# Redesigning a minibinder against a Pseudoxanthomonas cupin

The surface covered by this binder was a patch of β-strands and neighboring loops on a cupin domain-containing protein from an unclassified Pseudoxanthomonas. The binder was a helical miniprotein of 63 residues.

Target sequence: MHRNVFLAAGALAIAVSVSSSAQDLVKTAGSGAKVILENDQVRVIELTVAPGKSTGTHTHGDHIIYFLTPGEALLTGPGKKPERRNIPQGHIEWASPVTHDTVNAGSAETRTLIIELKKPES

Starting binder: MEELERRIDALLAAARDVSDRRGYDFAKYGGDPDAERRDPKLRRVKRERNDALQRGADELRSR

In silico complex, binder last:
């Protein structure tokens, strides 16, 4: 008599309670993240990532990304396949809230400004 | 640092002006990554906002 083994390896919806110390880009990227401006509206981070290095998994609310250099990045969300992006210098975009890791998959150091919004978009 | 802050404020103003004129409630999707596939108006408003940001950033860089 064989048995039905239902591995309920269901998607563990880990409601990872994101503690600010565990998921903050400034903490996860270490010396590669420098806060260059902070007021009651924004926190602006200059992010420097060497070739092959990762920012570590971090979380943002609404934010704007401005590319000071060109870049080739691998972006990986929780439980998702890595996505590759090639971005030219001077590109800017508004990004929605996200949790992800980013890897500099290029051959040169990248620099970006991350403009984190302190007030959510209504 | 006043100059950086003014430039950031200008970029934010340009982006928020688009969102405000459209009156779009981005919060209704709760961060759903597939929302743009389900709502073409959302995709258009986000694209317009990014275009406004890009124009602003290009003007700042040309100085």
């Amino acid at each position: 008599m064989h048995r039905n083994v239902f591995l309920a390896a269901g998607a563990l919806a880990i409601a990872v309670s994101v503690s600010s110390s565990a998921q903050d880009l400034v903490k996860t990227a270490g010396s590669g993240a420098k806060v260059i401006l902070e007021n009651d509206q924004v926190r602006v981070i200059e992010l420097t990532v060497a070739p092959g290095k990762s920012t570590g998994t971090h979380t943002h609310g609404d934010h704007i990304i401005y590319f000071l250099t060109p870049g080739e990045a691998l972006l990986t969300g929780p439980g998702k396949k890595p996505e590759r992006r090639n971005i030219p210098q001077g590109h800017i975009e508004w990004a929605s809230p996200v949790t992800h890791d980013t890897v500099n998959a290029g051959s040169a150091e990248t620099r970006t400004l991350i403009i984190e919004l302190k007030k959510p978009e209504s | 640092m006043e100059e950086l802050e003014r430039r950031i404020d200008a970029l934010l103003a340009a982006a928020r002006d688009v969102s405000d004129r459209r009156g779009y409630d981005f919060a209704k999707y709760g961060g759903d990554p597939d929302a743009e596939r389900r709502d073409p108006k959302l995709r258009r408003v986000k694209r317009e906002r990014n275009d406004a940001l890009q124009r602003g950033a290009d003007e700042l860089r040309s100085r």

At the outset, the binder's first helix laid L4, I8 and L12 against the target's I36, L37, V42, V44, I115 and L117. Its third helix covered the target's I64, Y66 and the strand from G90 to W94. Every structure below, like every gain, loss or tie, was a computational estimate and not a measurement.

## N50S

N50S ranked far below the starting design. The binder's N50, in the third helix, had rested against the target's E93 and hydrogen-bonded to the backbone of W94. Serine may be too short to make that bond, although the variant yielded no reliable complex to inspect.

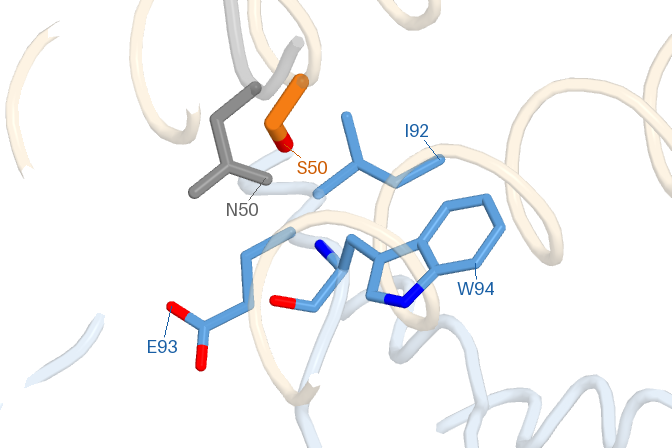
N50S laid onto the earlier pose near the target's I92, E93 and W94, with the old side chain gray, the new one orange and target residues blue. Throughout, dashed lines are the polar contacts of just the one model drawn; only those that persist from model to model count as bonds in the text.

## A27S/A57V

With A27S/A57V, computed binding fell steeply. A27, in the second helix, had no lasting contact, while A57, in the third, lay against the target's Y66 and I92. The variant could not be placed with confidence, and neither replacement could be singled out.

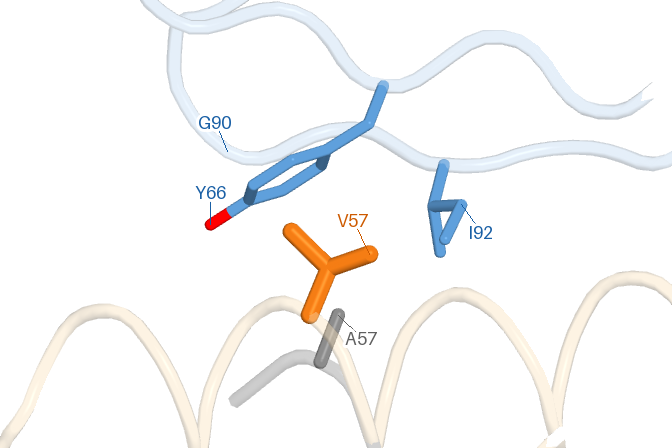
A57V laid onto the earlier pose beside the target's Y66, G90 and I92.

## Y29R

Y29R was predicted to weaken binding greatly, and the binding mode became uncertain. This second-helix tyrosine had not consistently touched the target, so contacts did not explain the loss. The starting design remained in place.

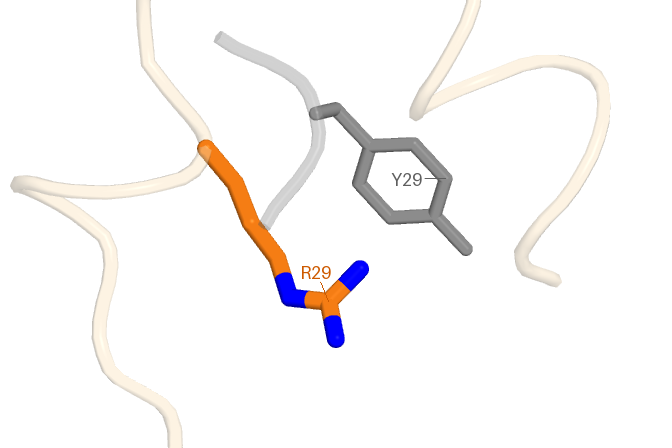
Y29R, with no target residue near enough to draw.

## S19Y/Y29R/G31F

S19Y/Y29R/G31F ranked higher and became the best design so far. Binder position 19, in the first helix, lost a faint contact with the target's E121, and position 29 still had no stable partner. F31 added an aromatic ring to the second helix, though here it only brushed the target's D62. These sparse contacts could not apportion the gain, but Y29R was evidently tolerated in this company.

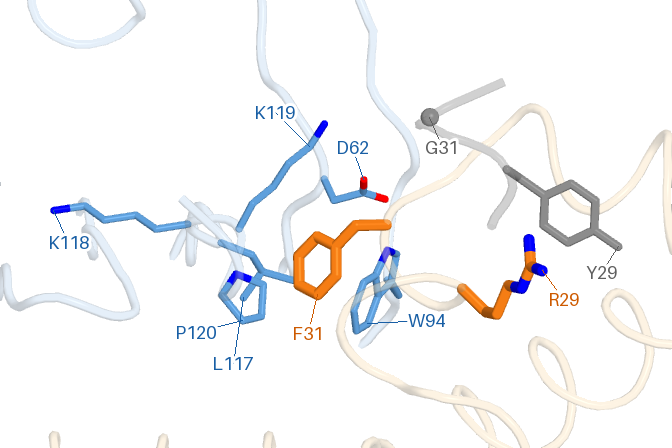
G31F and Y29R near the target's D62, W94 and L117 through P120, with the old binder laid onto the new pose.

## A15Q

Computed binding went down with A15Q, which was set aside. Both side chains at this first-helix position only grazed the target's W94. A longer, polar group may suit the edge of that ring poorly, and new packing by the binder's M1, L53 and L60 did not compensate.

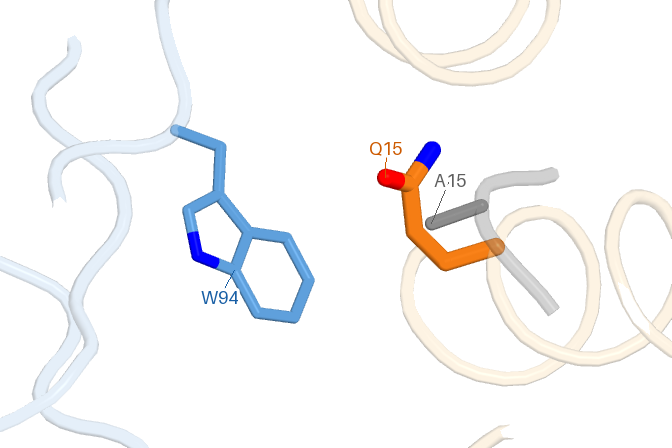
A15Q beside the target's W94.

## R7F

R7F was predicted to strengthen binding and was carried forward. The first-helix arginine had no regular partner, whereas phenylalanine packed against the target's Y66, and the binder's N50 regained contact with E93. Pairing the aromatic rings plausibly buried more nonpolar surface.

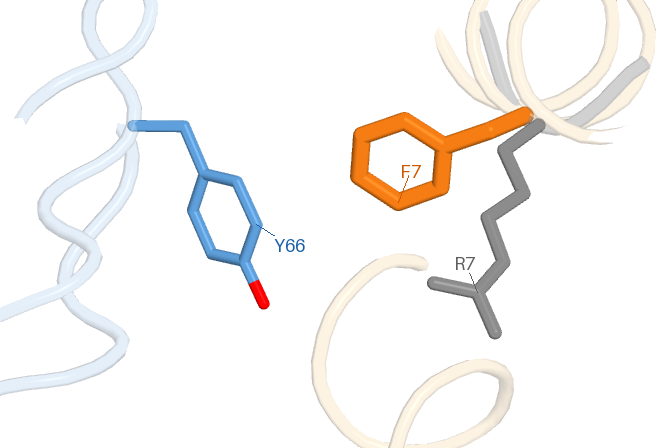
R7F beside the target's Y66.

## F31L

F31L ranked much lower. In the best design so far, the binder's F31 now nestled among the target's D62, W94, L117, K119 and P120. Leucine held none of these contacts, suggesting that the site needed the reach and flat face of the ring as well as hydrophobicity.

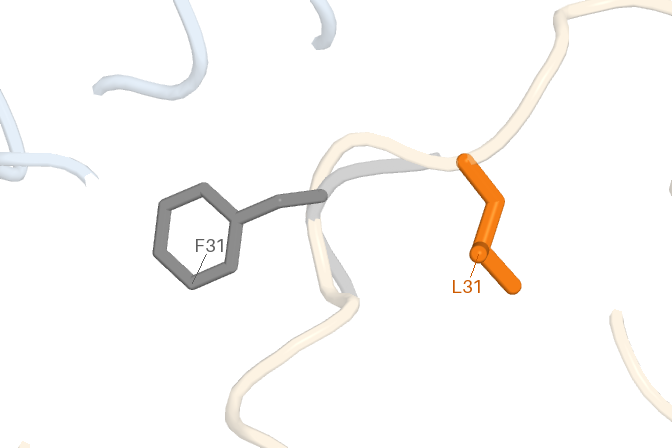
F31L, with the old binder laid onto the new pose and no target residue near enough to draw.

## L4Q/A27L

L4Q/A27L sharply reduced computed binding. The binder's L4 had covered the target's I36 and L37, but glutamine scarcely reached I36. Position 27 met the target's P120 as either alanine or leucine, while the binder's F31 slipped off D62 and W94. A polar amide on a hydrophobic patch was a likely cost, although the larger L27 could also have contributed.

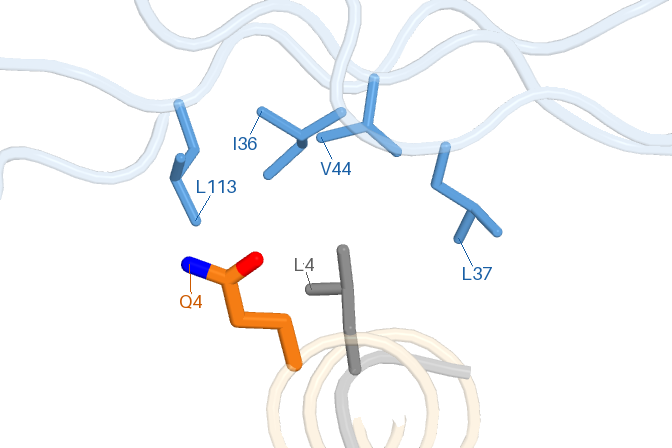
L4Q near the target's I36, L37, V44 and L113.

## R22N/K46R

The R22N/K46R variant ranked lower and was dropped. Neither position, in the first and third helices respectively, engaged the target before or after. The effect may have been indirect, since the binder's F31 left the target's D62, W94 and L117 for P97, and R29 moved against W94.

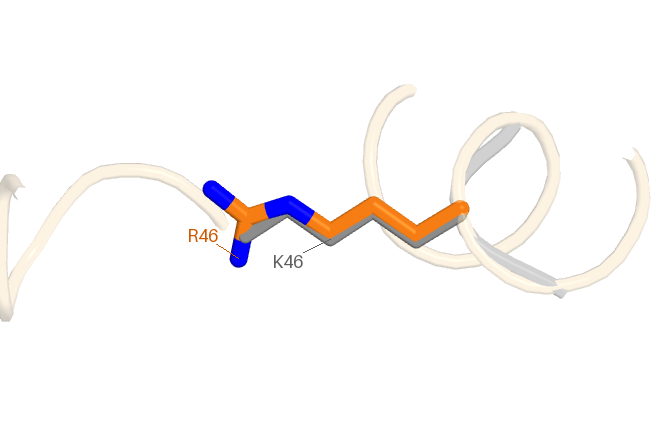
K46R, with no target residue near enough to draw.

## R6E/K46R

Computed binding went up with R6E/K46R, making it the best design so far. Binder position 6, in the first helix, reversed its charge without engaging the target. This time R46 hydrogen-bonded to the target's S96, a bond that lysine had made in the starting design but since lost. Arginine's reach may have helped, but its mixed results left the credit with the pair.

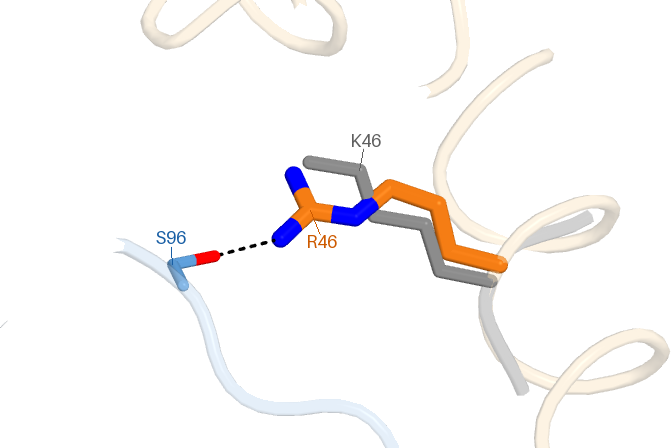
K46R beside the target's S96.

## N50D

N50D was predicted to weaken binding. The binder's hydrogen bond to the backbone of target W94 vanished, as did the bond from R46 to S96. Aspartate resembles asparagine in shape but cannot normally donate a side-chain hydrogen bond, and it brought negative charge near the target's E93. Together with N50S, this suggested a need for the amide.

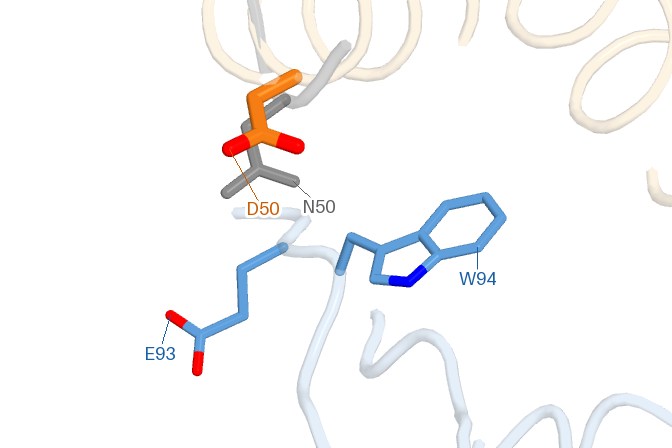
N50D near the target's E93 and W94.

## R16L/Q54T

R16L/Q54T ranked far lower. The binder's Q54, in the third helix, had hydrogen-bonded to the target backbone at G90 and I92, whereas the shorter threonine merely skimmed I92. In the first helix, L16 packed against the target's W94, but F31 lost that contact. Either the missing bonds or this rearrangement could have been responsible.

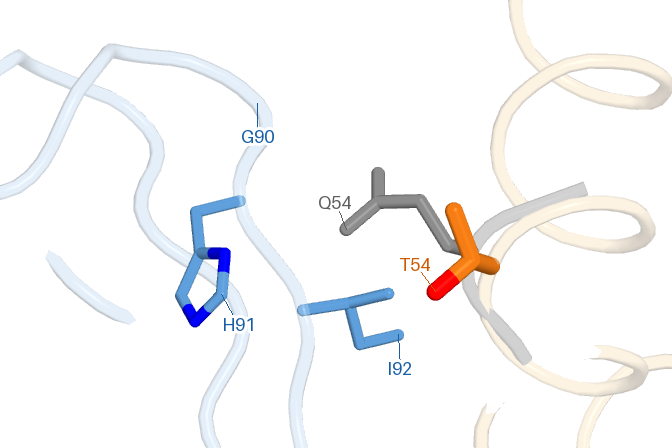
Q54T near the target's G90, H91 and I92.

## A27Y/F31W

A large drop in computed binding followed A27Y/F31W. The binder's Y27 kept the target's P120 but lost S122, and W31 retained only a glancing contact with D62. Hydrogen bonds from binder D9 to target Q41 and from R46 to S96 also disappeared. The bulkier rings may have crowded the second helix out of position.

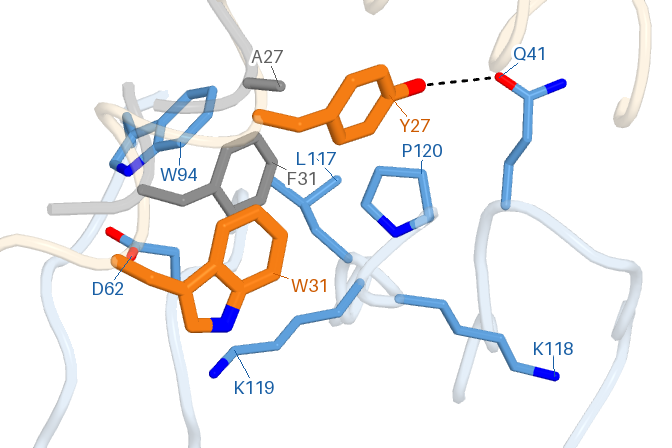
F31W and A27Y near the target's Q41, D62, W94 and L117 through P120.

## R16E/A57F

R16E/A57F was predicted to weaken binding substantially. The binder's E16 gave up arginine's faint contact with the target's P120, while F57 kept Y66 and I92 and added G90. However, the binder's F31 lost D62 and W94 as R29 moved in. Extra bulk or the charge reversal may have shifted the helices.

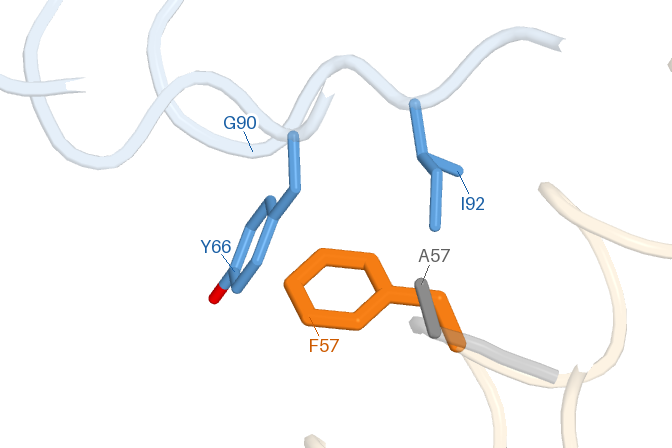
A57F beside the target's Y66, G90 and I92.

## G30Y/R46Q

G30Y/R46Q ranked much lower and gave no dependable pose. The binder's G30, in the second helix, had sat at the fringe of the target's D62 and W94, perhaps leaving little room for tyrosine. Glutamine also replaced the arginine that bonded to S96, so the causes could not be separated.

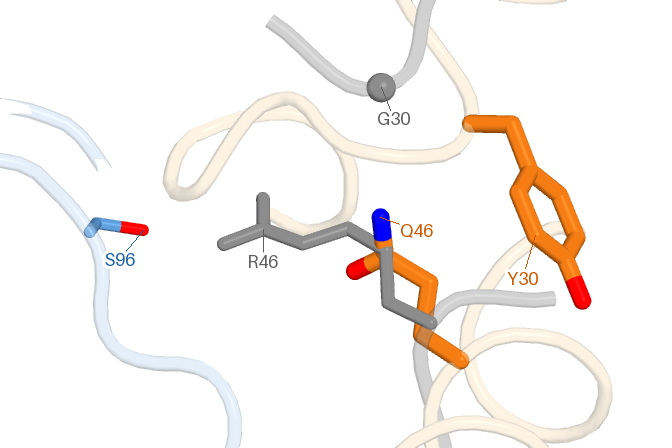
G30Y and R46Q laid onto the earlier pose, with the target's S96.

## F31D

F31D sent computed binding far down. The binder's aspartate made a backbone hydrogen bond to the target's D62, but placed like charges close together and gave up the ring's packing. Repulsion and lost nonpolar contact probably both mattered, and the R6E/K46R variant remained the best design so far.

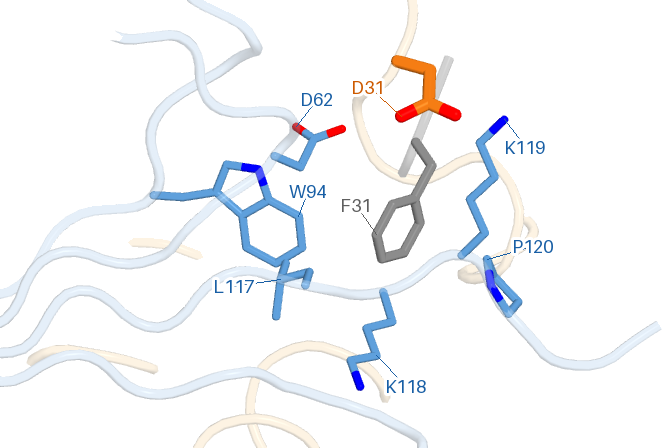
F31D near the target's D62, W94 and L117 through P120.

## M1S/A57V

M1S/A57V ranked higher and was kept. At the binder's N-terminus, serine lost methionine's marginal contact with the target's I36. V57 covered the target's Y66 and I92 as alanine had, perhaps more snugly, while N50 took up packing against W94 and L53 relinquished it. A57V had earlier fared badly alongside A27S, so its effect alone remained unknown.

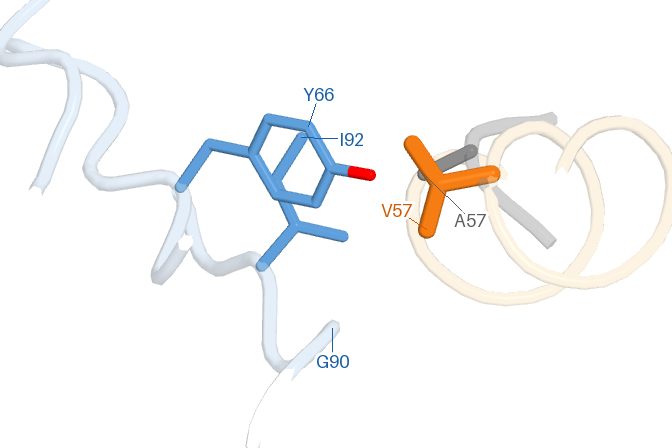
A57V beside the target's Y66, G90 and I92.

## The resulting design and what the target wanted

The best design overall carried M1S/R6E/R7F/S19Y/Y29R/G31F/K46R/A57V. It ranked far above the start and had a confidently predicted interface.

Final binder: SEELEEFIDALLAAARDVYDRRGYDFAKRGFDPDAERRDPKLRRVRRERNDALQRGVDELRSR

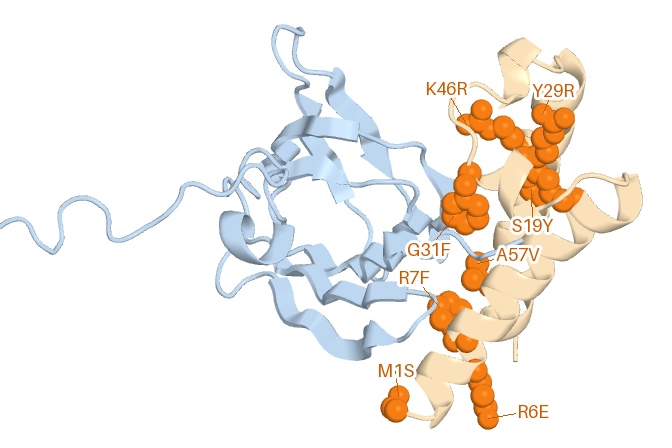
The final complex, with the target pale blue, the binder pale orange and side chains that differ from the start as orange spheres.

The predictions favored a nonpolar face on the first helix, with binder L4 on the target's I36 and L37, I8 on V42, V44 and I115, and aromatic F7 on Y66. In the second helix, they favored phenylalanine at position 31, between the target's W94 and the loop around P120. Leucine and aspartate there fared badly, as did tryptophan when paired with A27Y.

On the third helix, the preferred design used the amides N50 and Q54 to bond to the target's backbone, R46 to reach S96, and a compact hydrophobic residue at 57 against Y66 and I92. The evidence was most direct for binder positions 7, 15, 31 and 50, each tested alone. The predictions argued against glutamine at 15, against negative charge near the target's D62 or E93 and, more tentatively, against a polar residue at 4 or bulky side chains at 27, 30 and 57.